Biochemist: The target is a putative pterin-4-alpha-carbinolamine dehydratase from Alcaligenaceae: MKNRLPMSSAHIDEQIHVLPIWARHDNALVRDYEFRDYPQTIAFVNAVAGVANQEDHHPELLVNYGKVRVSYTTHAIGGISINDFICAAKIDALYES

The starting antibody Fv, numbered sequentially along each chain, is: VH: QVQLVQSGAEVKKPGSSVKVSCKASGGNFRRMIISWVRQAPGQGLEWMGSILPIYGSPNYAQKFQGRVTITADESTSTAYMELSSLRSEDTAVYYCARLRVLGDSHWGQGTLVTVSS VL: DIQMTQSPSSVSASVGDRVTITCRASQGIGQVLNWYQQKPGKAPKLLIYAAISLASGVPSRFSGSGSGTDFTLTISSLQPEDFATYYCQQGKESPTFGQGTKVEIK

The two are predicted to dock like this:
């Protein structure tokens, strides 16, 4: 999949306001999600996999009981691209009330 | 509370097109994934496509690829579904819906589109 | 696309009966499965999300089970308001619905 050029630090700072719960951490966008139990946690993980496959852009997932940390970065460019923001927004839409 | 309100019923001739609107309130429209689902009389539910308004990223079911266009207008918090080259078998109730994985879903009231000569 | 197959297509039952509806996915979907109830002229109403979780305001006589490809919706004691059509829907990727199960008065 073609990757976009890395975003400047200033551009990332502008775009992070679109995703207020996500944080910039090193070269990644990171968000922690919380769930009532492990079945809901795993259902979310499977839904995230669907978004990642659809976008051909996959996050790192740290899965614990009732918690998932989602980290998006674009390894090909060693930084954050607009594709990371698009995927993060799609994952938020699966969860947000 | 999120509410989805759709445009009214339409009667169309074969070969024409229809554009159904879905206005969202009570939530953050630009960050919602809005889906379109139709139901022919006496039939089941059929997903047509969806959009994430903030990035204008529609996805379409393969069956409707080339005939359906899904758009969103952030300024009015309104999603649209346009179906072209209408046939009699396109007669259905068209729903907009927010289909979520973990929590409540939200559905519009439905829009009956009747295609007849 | 992930195809969802429900059975039976209809059930004839009496108030108080236990009703079981099954749904099979053409490939594994984990537990990313919703169950809906639909009455004539109305939009679908969410009953169960994530295969087993009861949606807000839904009576406890409704329950869901399953993982992977095989899922079940159970109504433990059918009530008059439960006569409706029921649909499963996978949300792992582009949503698809089962063809529906109509629950009718015997």
């Amino acid at each position: 999949m073609k990757n976009r050029l890395p975003m400047s630090s200033a551009h990332i700072d502008e775009q992070i306001h679109v995703l207020p719960i996500w944080a910039r951490h090193d070269n990644a966008l990171v968000r922690d999600y919380e769930f009532r139990d492990y079945p809901q946690t795993i259902a979310f993980v499977n839904a995230v996999a669907g978004v990642a496959n659809q976008e051909d852009h996959h996050p790192e997932l740290l899965v614990n009981y009732g918690k998932v940390r989602v980290s998006y970065t674009t390894h090909a460019i060693g930084g954050i691209s607009i594709n990371d923001f698009i995927c993060a927004a799609k994952i938020d839409a699966l969860y947000e009330s | 509370q999120v509410q989805l309100v759709q445009s009214g019923a339409e009667v169309k001739k074969p070969g024409s097109s229809v554009k159904v609107s879905c206005k969202a309130s009570g939530g953050n429209f630009r960050r919602m994934i809005i889906s379109w689902v139709r139901q022919a009389p006496g039939q089941g539910l059929e997903w047509m496509g969806s959009i994430l308004p903030i990035y204008g990223s529609p996805n379409y079911a393969q069956k409707f690829q080339g005939r359906v266009t899904i758009t969103a207008d952030e300024s009015t918090s309104t999603a649209y579904m346009e179906l072209s080259s209408l046939r009699s078998e396109d007669t259905a109730v068209y729903y907009c819906a927010r289909l979520r994985v973990l929590g409540d879903s939200h559905w519009g009231q439905g829009t009956l589109v009747t295609v007849s000569s | 696309d992930i195809q969802m197959t429900q059975s039976p297509s209809s059930v004839s039952a009496s108030v108080g009966d236990r009703v079981t509806i099954t749904c099979r996915a053409s490939q594994g979907i984990g537990q990313v499965l919703n169950w809906y109830q639909q009455k004539p002229g109305k939009a679908p109403k969410l009953l169960i999300y994530a295969a087993i979780s009861l949606a807000s305001g839904v009576p406890s006589r409704f329950s869901g089970s399953g993982s992977g490809t095989d899922f079940t919706l159970t109504i433990s004691s059918l009530q008059p308001e439960d006569f409706a059509t029921y649909y499963c829907q996978q949300g792992k990727e582009s949503p698809t619905f089962g063809q529906g199960t109509k629950v009718e008065i015997k």

Structural biologist: All structures and binding changes here are computed, not measured.

Biochemist: Does light-chain Gly30Lys, in CDR-L1, favour binding or disfavour it?

Structural biologist: Strongly disfavours it, by prediction. Glycine only grazes target Asn46, and with lysine no reliable pose emerges. Perhaps the loop needs glycine's small size or flexibility. The starting design remains the incumbent.

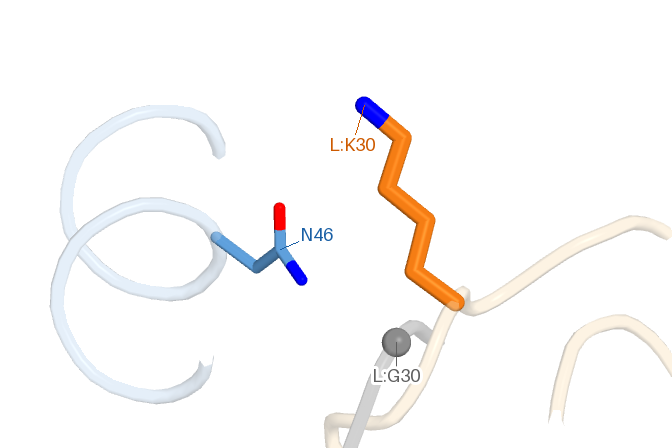
Light-chain Gly30Lys beside target Asn46, with the old residue gray, the new one orange and the target blue. Only one of the repeated predictions is pictured each time, with dashes for its possible hydrogen bonds; the discussion ignores those that don't recur across predictions.

Biochemist: Does heavy-chain Arg100Leu, in CDR-H3, enhance binding?

Structural biologist: Yes, it enhances predicted binding and becomes the incumbent. Arginine hydrogen-bonds to the target backbone at Tyr95 and Glu96 and rests against Ser97; leucine simply lies against Glu96. However, heavy-chain Val101 gains a backbone hydrogen bond with target Leu94, while heavy-chain Leu102 and Arg31 reach target Tyr95 and Pro20, respectively. The smaller side chain may let the loop settle closer.

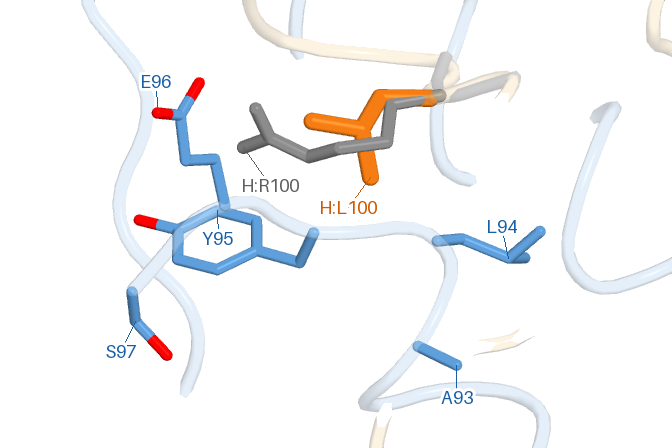
Heavy-chain Arg100Leu with target Ala93 through Ser97.

Biochemist: Does heavy-chain Tyr55Phe, in CDR-H2, push affinity up or down?

Structural biologist: Down, in the model, so tyrosine stays. Both rings sit against target Phe85, Ile86 and Ala89, so these contacts don't explain the loss. Presumably the hydroxyl contributes something.

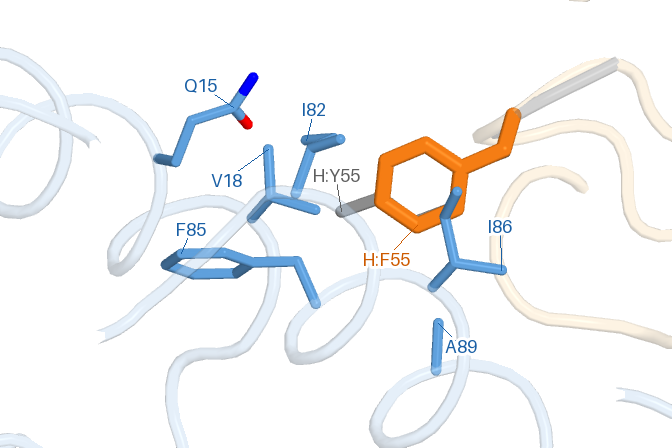
Heavy-chain Tyr55Phe with target Gln15, Phe85, Ile86 and Ala89.

Biochemist: True or false: heavy-chain Asp104Asn, in CDR-H3, would outperform the incumbent.

Structural biologist: False, a tie is predicted, and aspartate stays. Either residue only brushes target Glu96, probably too lightly for removing the like charge to matter.

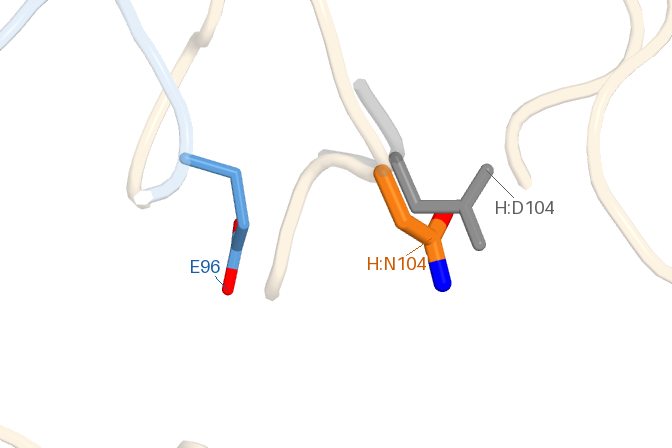
Heavy-chain Asp104Asn beside target Glu96.

Biochemist: How do you rate light-chain Lys92Arg, in CDR-L3?

Structural biologist: Most likely neutral for predicted binding. Lysine skims target Asn46, Ala47 and Gly50, whereas arginine lies against Asn46 and hydrogen-bonds to its side chain and backbone. Those bonds may only repay the cost of displacing water and immobilising a flexible side chain. Lysine is kept.

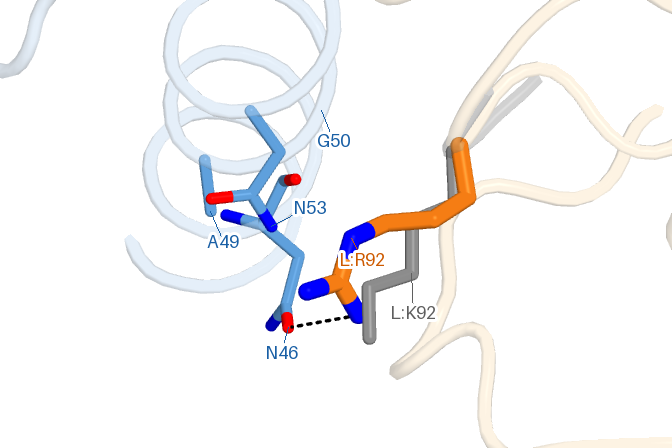
Light-chain Lys92Arg with target Asn46, Ala49, Gly50 and Asn53.

Biochemist: Does heavy-chain Ile54Gln, in CDR-H2, leave the target bound more firmly than the incumbent does?

Structural biologist: No, less firmly, the model says, so isoleucine remains. Both residues touch target Val18, but a polar amide is probably a poorer partner for that hydrophobic side chain.

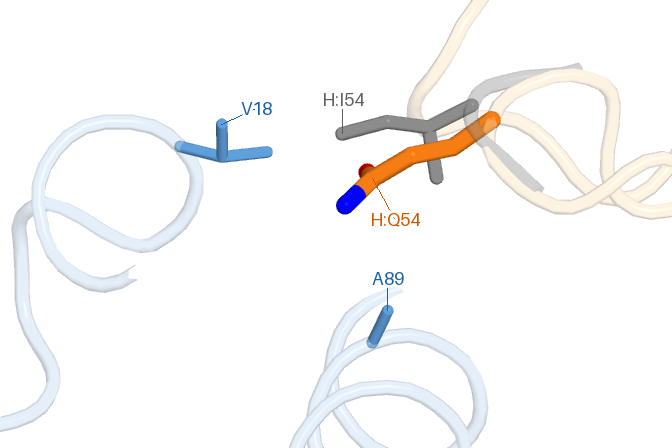
Heavy-chain Ile54Gln with target Val18 and Ala89.

Biochemist: Is binding favoured or disfavoured by light-chain Ser53Gly, in CDR-L2?

Structural biologist: Disfavoured, as computed. Serine hydrogen-bonds to target Arg36 and Gln40, while glycine makes no lasting contact. Losing the hydroxyl that serves this polar patch is the likely cause, and serine is retained.

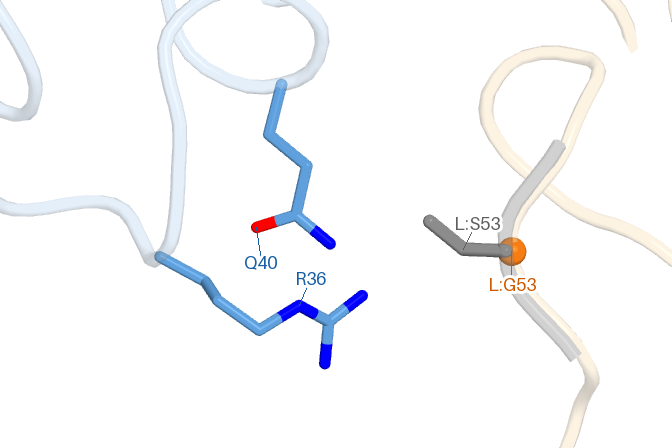
Light-chain Ser53Gly with target Arg36 and Gln40.

Biochemist: Does the heavy-chain Tyr55Arg variant enhance binding?

Structural biologist: No, it greatly reduces predicted binding and is dropped. Tyrosine covers Phe85, Ile86 and Ala89 on a target helix, whereas the arginine variant cannot be placed with confidence. That nonpolar surface would presumably offer a buried charge little compensation.

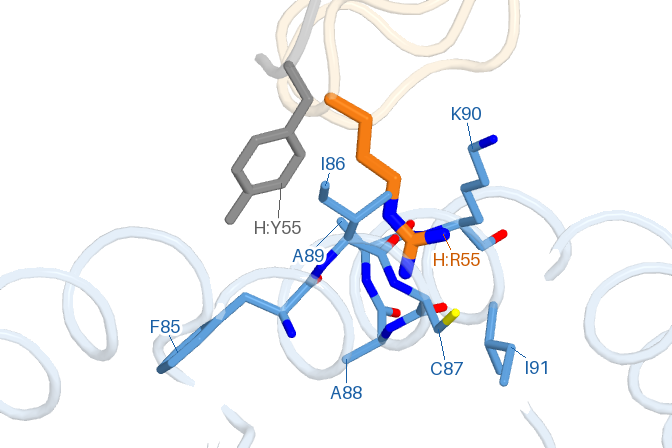
Heavy-chain Tyr55Arg overlaid on the incumbent's pose, with target Phe85 through Ile91.

Biochemist: Which way does light-chain Gln31Tyr, in CDR-L1, push affinity?

Structural biologist: Up, by prediction, making this the incumbent. Glutamine scarcely reaches target Pro39 and Ala43; tyrosine rests on both and on Ile42. Its broad ring seems to suit this hydrophobic helix face. Heavy-chain Val101 also gains contact with target Ala43, and light-chain Ala50 with target Gln40.

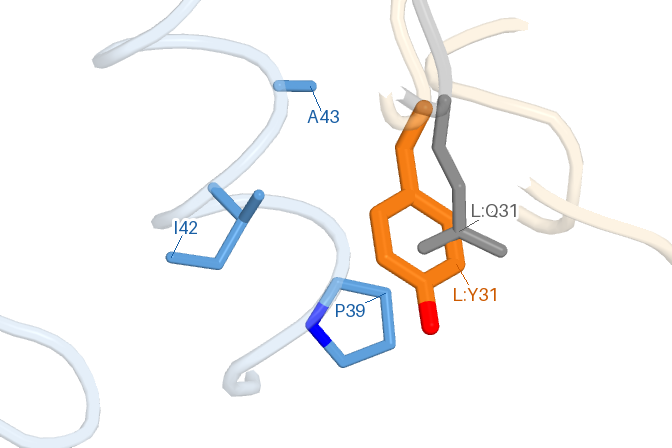
Light-chain Gln31Tyr with target Pro39, Ile42 and Ala43.

Biochemist: True or false: heavy-chain Leu100Tyr would bind better than the incumbent.

Structural biologist: False, it is expected to underperform, so leucine stays. Leucine leans on target Glu96, while tyrosine only skims Ala93, Leu94 and Glu96. Heavy-chain Val101 loses its contact with target Ala43 and its backbone bond to Leu94, and heavy-chain Asn59 loses a hydrogen bond to target Gln54. Like arginine, tyrosine may be too large for the loop to seat well.

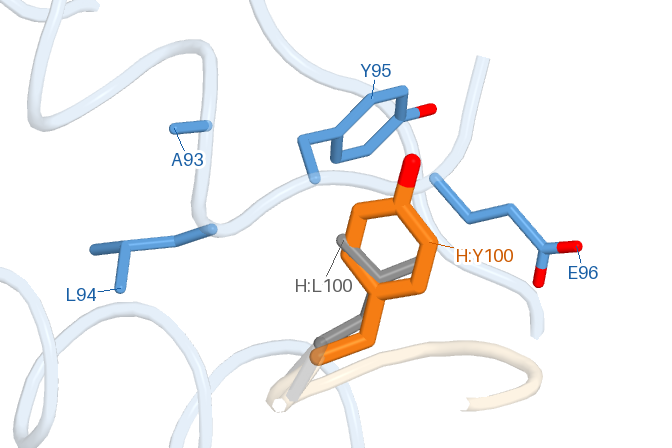
Heavy-chain Leu100Tyr with target Ala93 through Glu96.

Biochemist: Rate heavy-chain Leu52Asn, in CDR-H2, for its effect on binding.

Structural biologist: Very harmful, according to the prediction, and the swap is discarded. Leucine nestles against target Ala89 and Lys90; asparagine yields no trustworthy pose. A polar amide probably cannot replace leucine against alanine's methyl group and lysine's hydrocarbon stem.

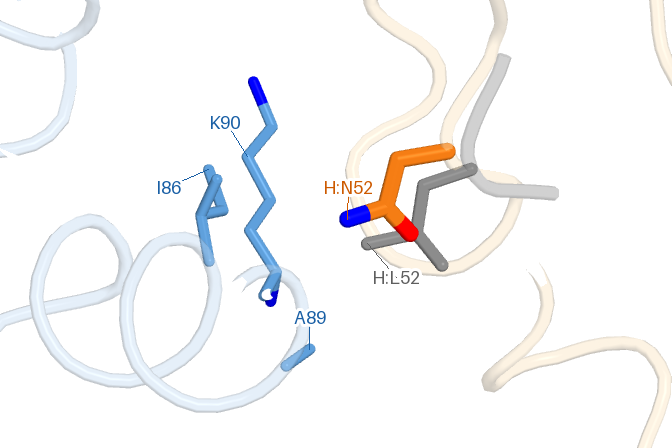
Heavy-chain Leu52Asn overlaid on the incumbent's pose, with target Ile86, Ala89 and Lys90.

Biochemist: I'm curious whether light-chain Val32Thr, in CDR-L1, holds the target more firmly.

Structural biologist: No, about as firmly in the model, so valine stays. Valine touches target Ala43 and Asn46. Similarly shaped threonine keeps Ala43 and hydrogen-bonds to its backbone but gives up Asn46, apparently an even trade.

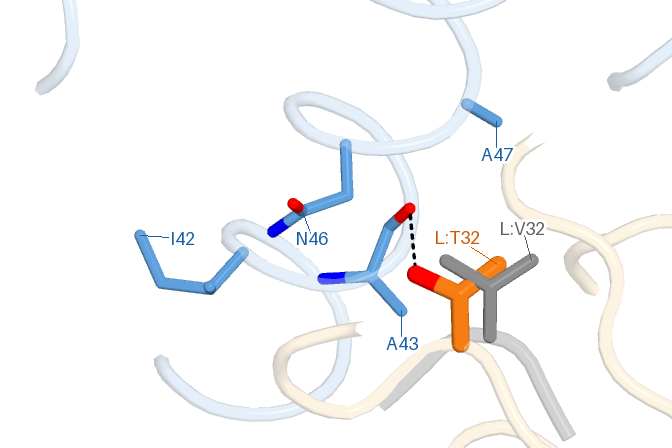
Light-chain Val32Thr with target Ile42, Ala43, Asn46 and Ala47.

Biochemist: Does heavy-chain Ile33Leu, in CDR-H1, favour binding or disfavour it?

Structural biologist: Neither, it seems from the prediction. Isoleucine sits against target Ala93, while leucine merely brushes Ala93 and Leu94, suggesting that this contact contributes little. The incumbent stands.

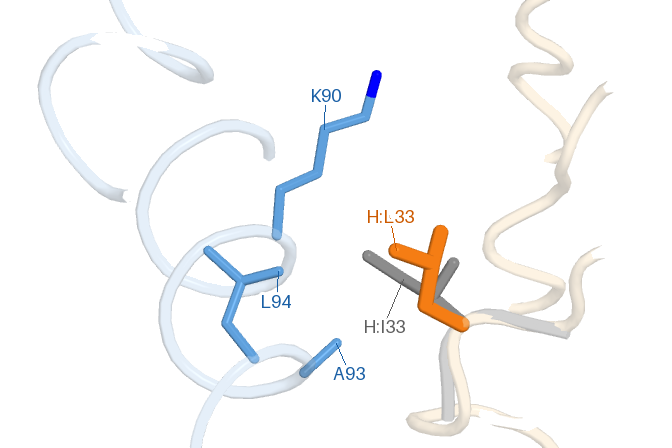
Heavy-chain Ile33Leu with target Lys90, Ala93 and Leu94.

Biochemist: Does heavy-chain Ile33Phe enhance binding?

Structural biologist: No, computed binding is essentially unaltered, and isoleucine stays. The ring extends the contact from target Ala93 to Lys90 and Leu94, and heavy-chain Arg98 gains a salt bridge with target Glu96. The contacts don't explain why this brings no benefit.

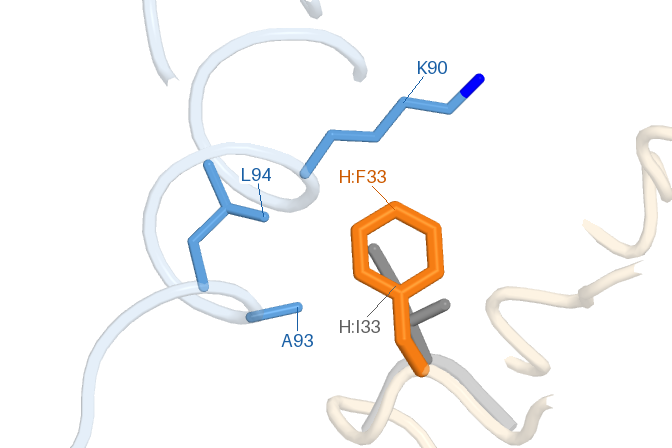
Heavy-chain Ile33Phe with target Lys90, Ala93 and Leu94.

Biochemist: Does heavy-chain Leu102Ile, in CDR-H3, move affinity up or down?

Structural biologist: Up, as modelled, and it becomes the incumbent. Both isomers fit against target Phe35, Gln40, Phe44 and Tyr95, with backbone hydrogen bonds to Leu94 and Glu96. Heavy-chain Arg98 gains the salt bridge to target Glu96, but that also appears in the previous trial without benefit. Branching nearer the backbone may steady the loop, though the contacts don't settle it.

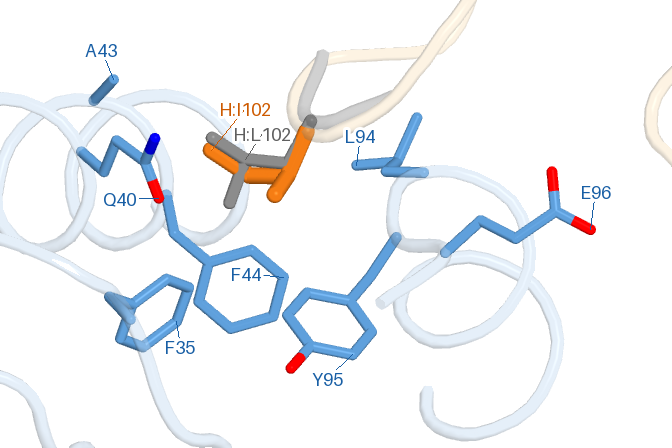
Heavy-chain Leu102Ile with target Phe35, Gln40, Phe44 and Leu94 through Glu96.

Biochemist: True or false: heavy-chain Ile102Lys would outperform the incumbent.

Structural biologist: False, it is predicted to bind less well, so isoleucine stays. Lysine keeps the backbone bonds and target Phe35 and Tyr95, but loses Gln40 and Phe44. It adds a hydrogen bond to target Glu96's backbone, and light-chain Tyr49 now rests on target Gln40. Neither seems to compensate for putting a charge in this aromatic pocket.

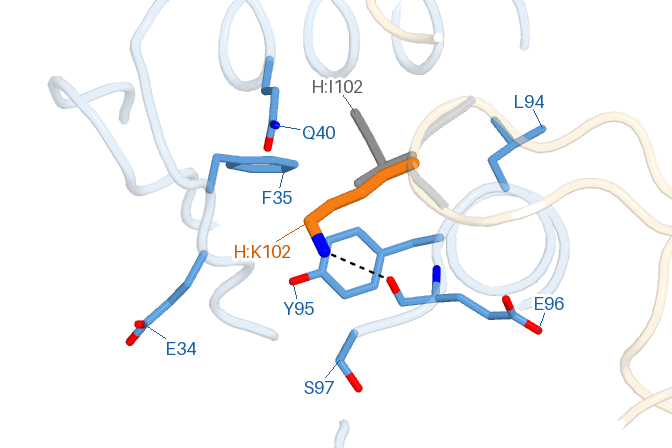
Heavy-chain Ile102Lys with target Phe35, Gln40 and Leu94 through Ser97.

Biochemist: Which design is best overall?

Structural biologist: The one combining heavy-chain Arg100Leu and Leu102Ile with light-chain Gln31Tyr. Its predicted binding is far better than the starting design's, and its interface is confidently modelled: VH: QVQLVQSGAEVKKPGSSVKVSCKASGGNFRRMIISWVRQAPGQGLEWMGSILPIYGSPNYAQKFQGRVTITADESTSTAYMELSSLRSEDTAVYYCARLLVIGDSHWGQGTLVTVSS VL: DIQMTQSPSSVSASVGDRVTITCRASQGIGYVLNWYQQKPGKAPKLLIYAAISLASGVPSRFSGSGSGTDFTLTISSLQPEDFATYYCQQGKESPTFGQGTKVEIK

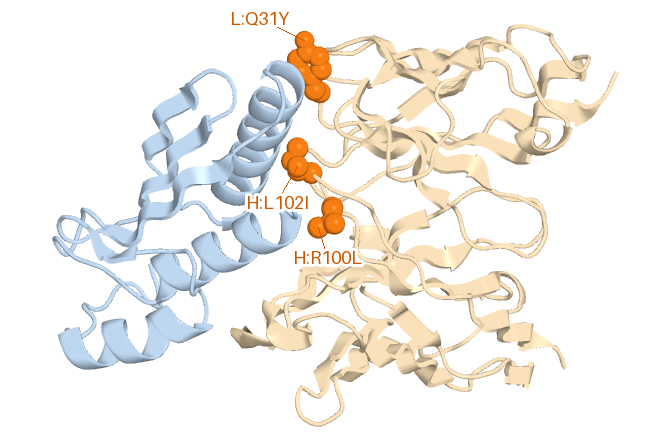
The final complex, with the target pale blue, the binder pale orange and the changed side chains as orange spheres.

Biochemist: What does this target want from a binder?

Structural biologist: The predictions favour well-fitted hydrophobic side chains in three areas. In heavy-chain CDR-H3, they favour aliphatic Leu100, Val101 and Ile102, with the last against target Phe35, Phe44 and Tyr95 and the loop's backbone bonded to target Leu94 and Glu96.

In heavy-chain CDR-H2, they favour nonpolar Leu52 and Ile54, with Tyr55 covering the target helix around Phe85. In the final design, that tyrosine also hydrogen-bonds to target Gln15, which may explain its advantage over phenylalanine.

On the light chain, they favour aromatic Tyr31 over target Pro39, Ile42 and Ala43, alongside light-chain Gly30 and a hydrogen bond from light-chain Ser53 to target Gln40.

Heavy-chain positions 33 and 104 and light-chain positions 32 and 92 tolerate the swaps tried, and extra contacts alone do not guarantee better predicted binding. The predictions argue against lysine at light-chain 30, large side chains at heavy-chain 100, polar amides at heavy-chain 52 or 54, and positive charges at heavy-chain 55 or 102.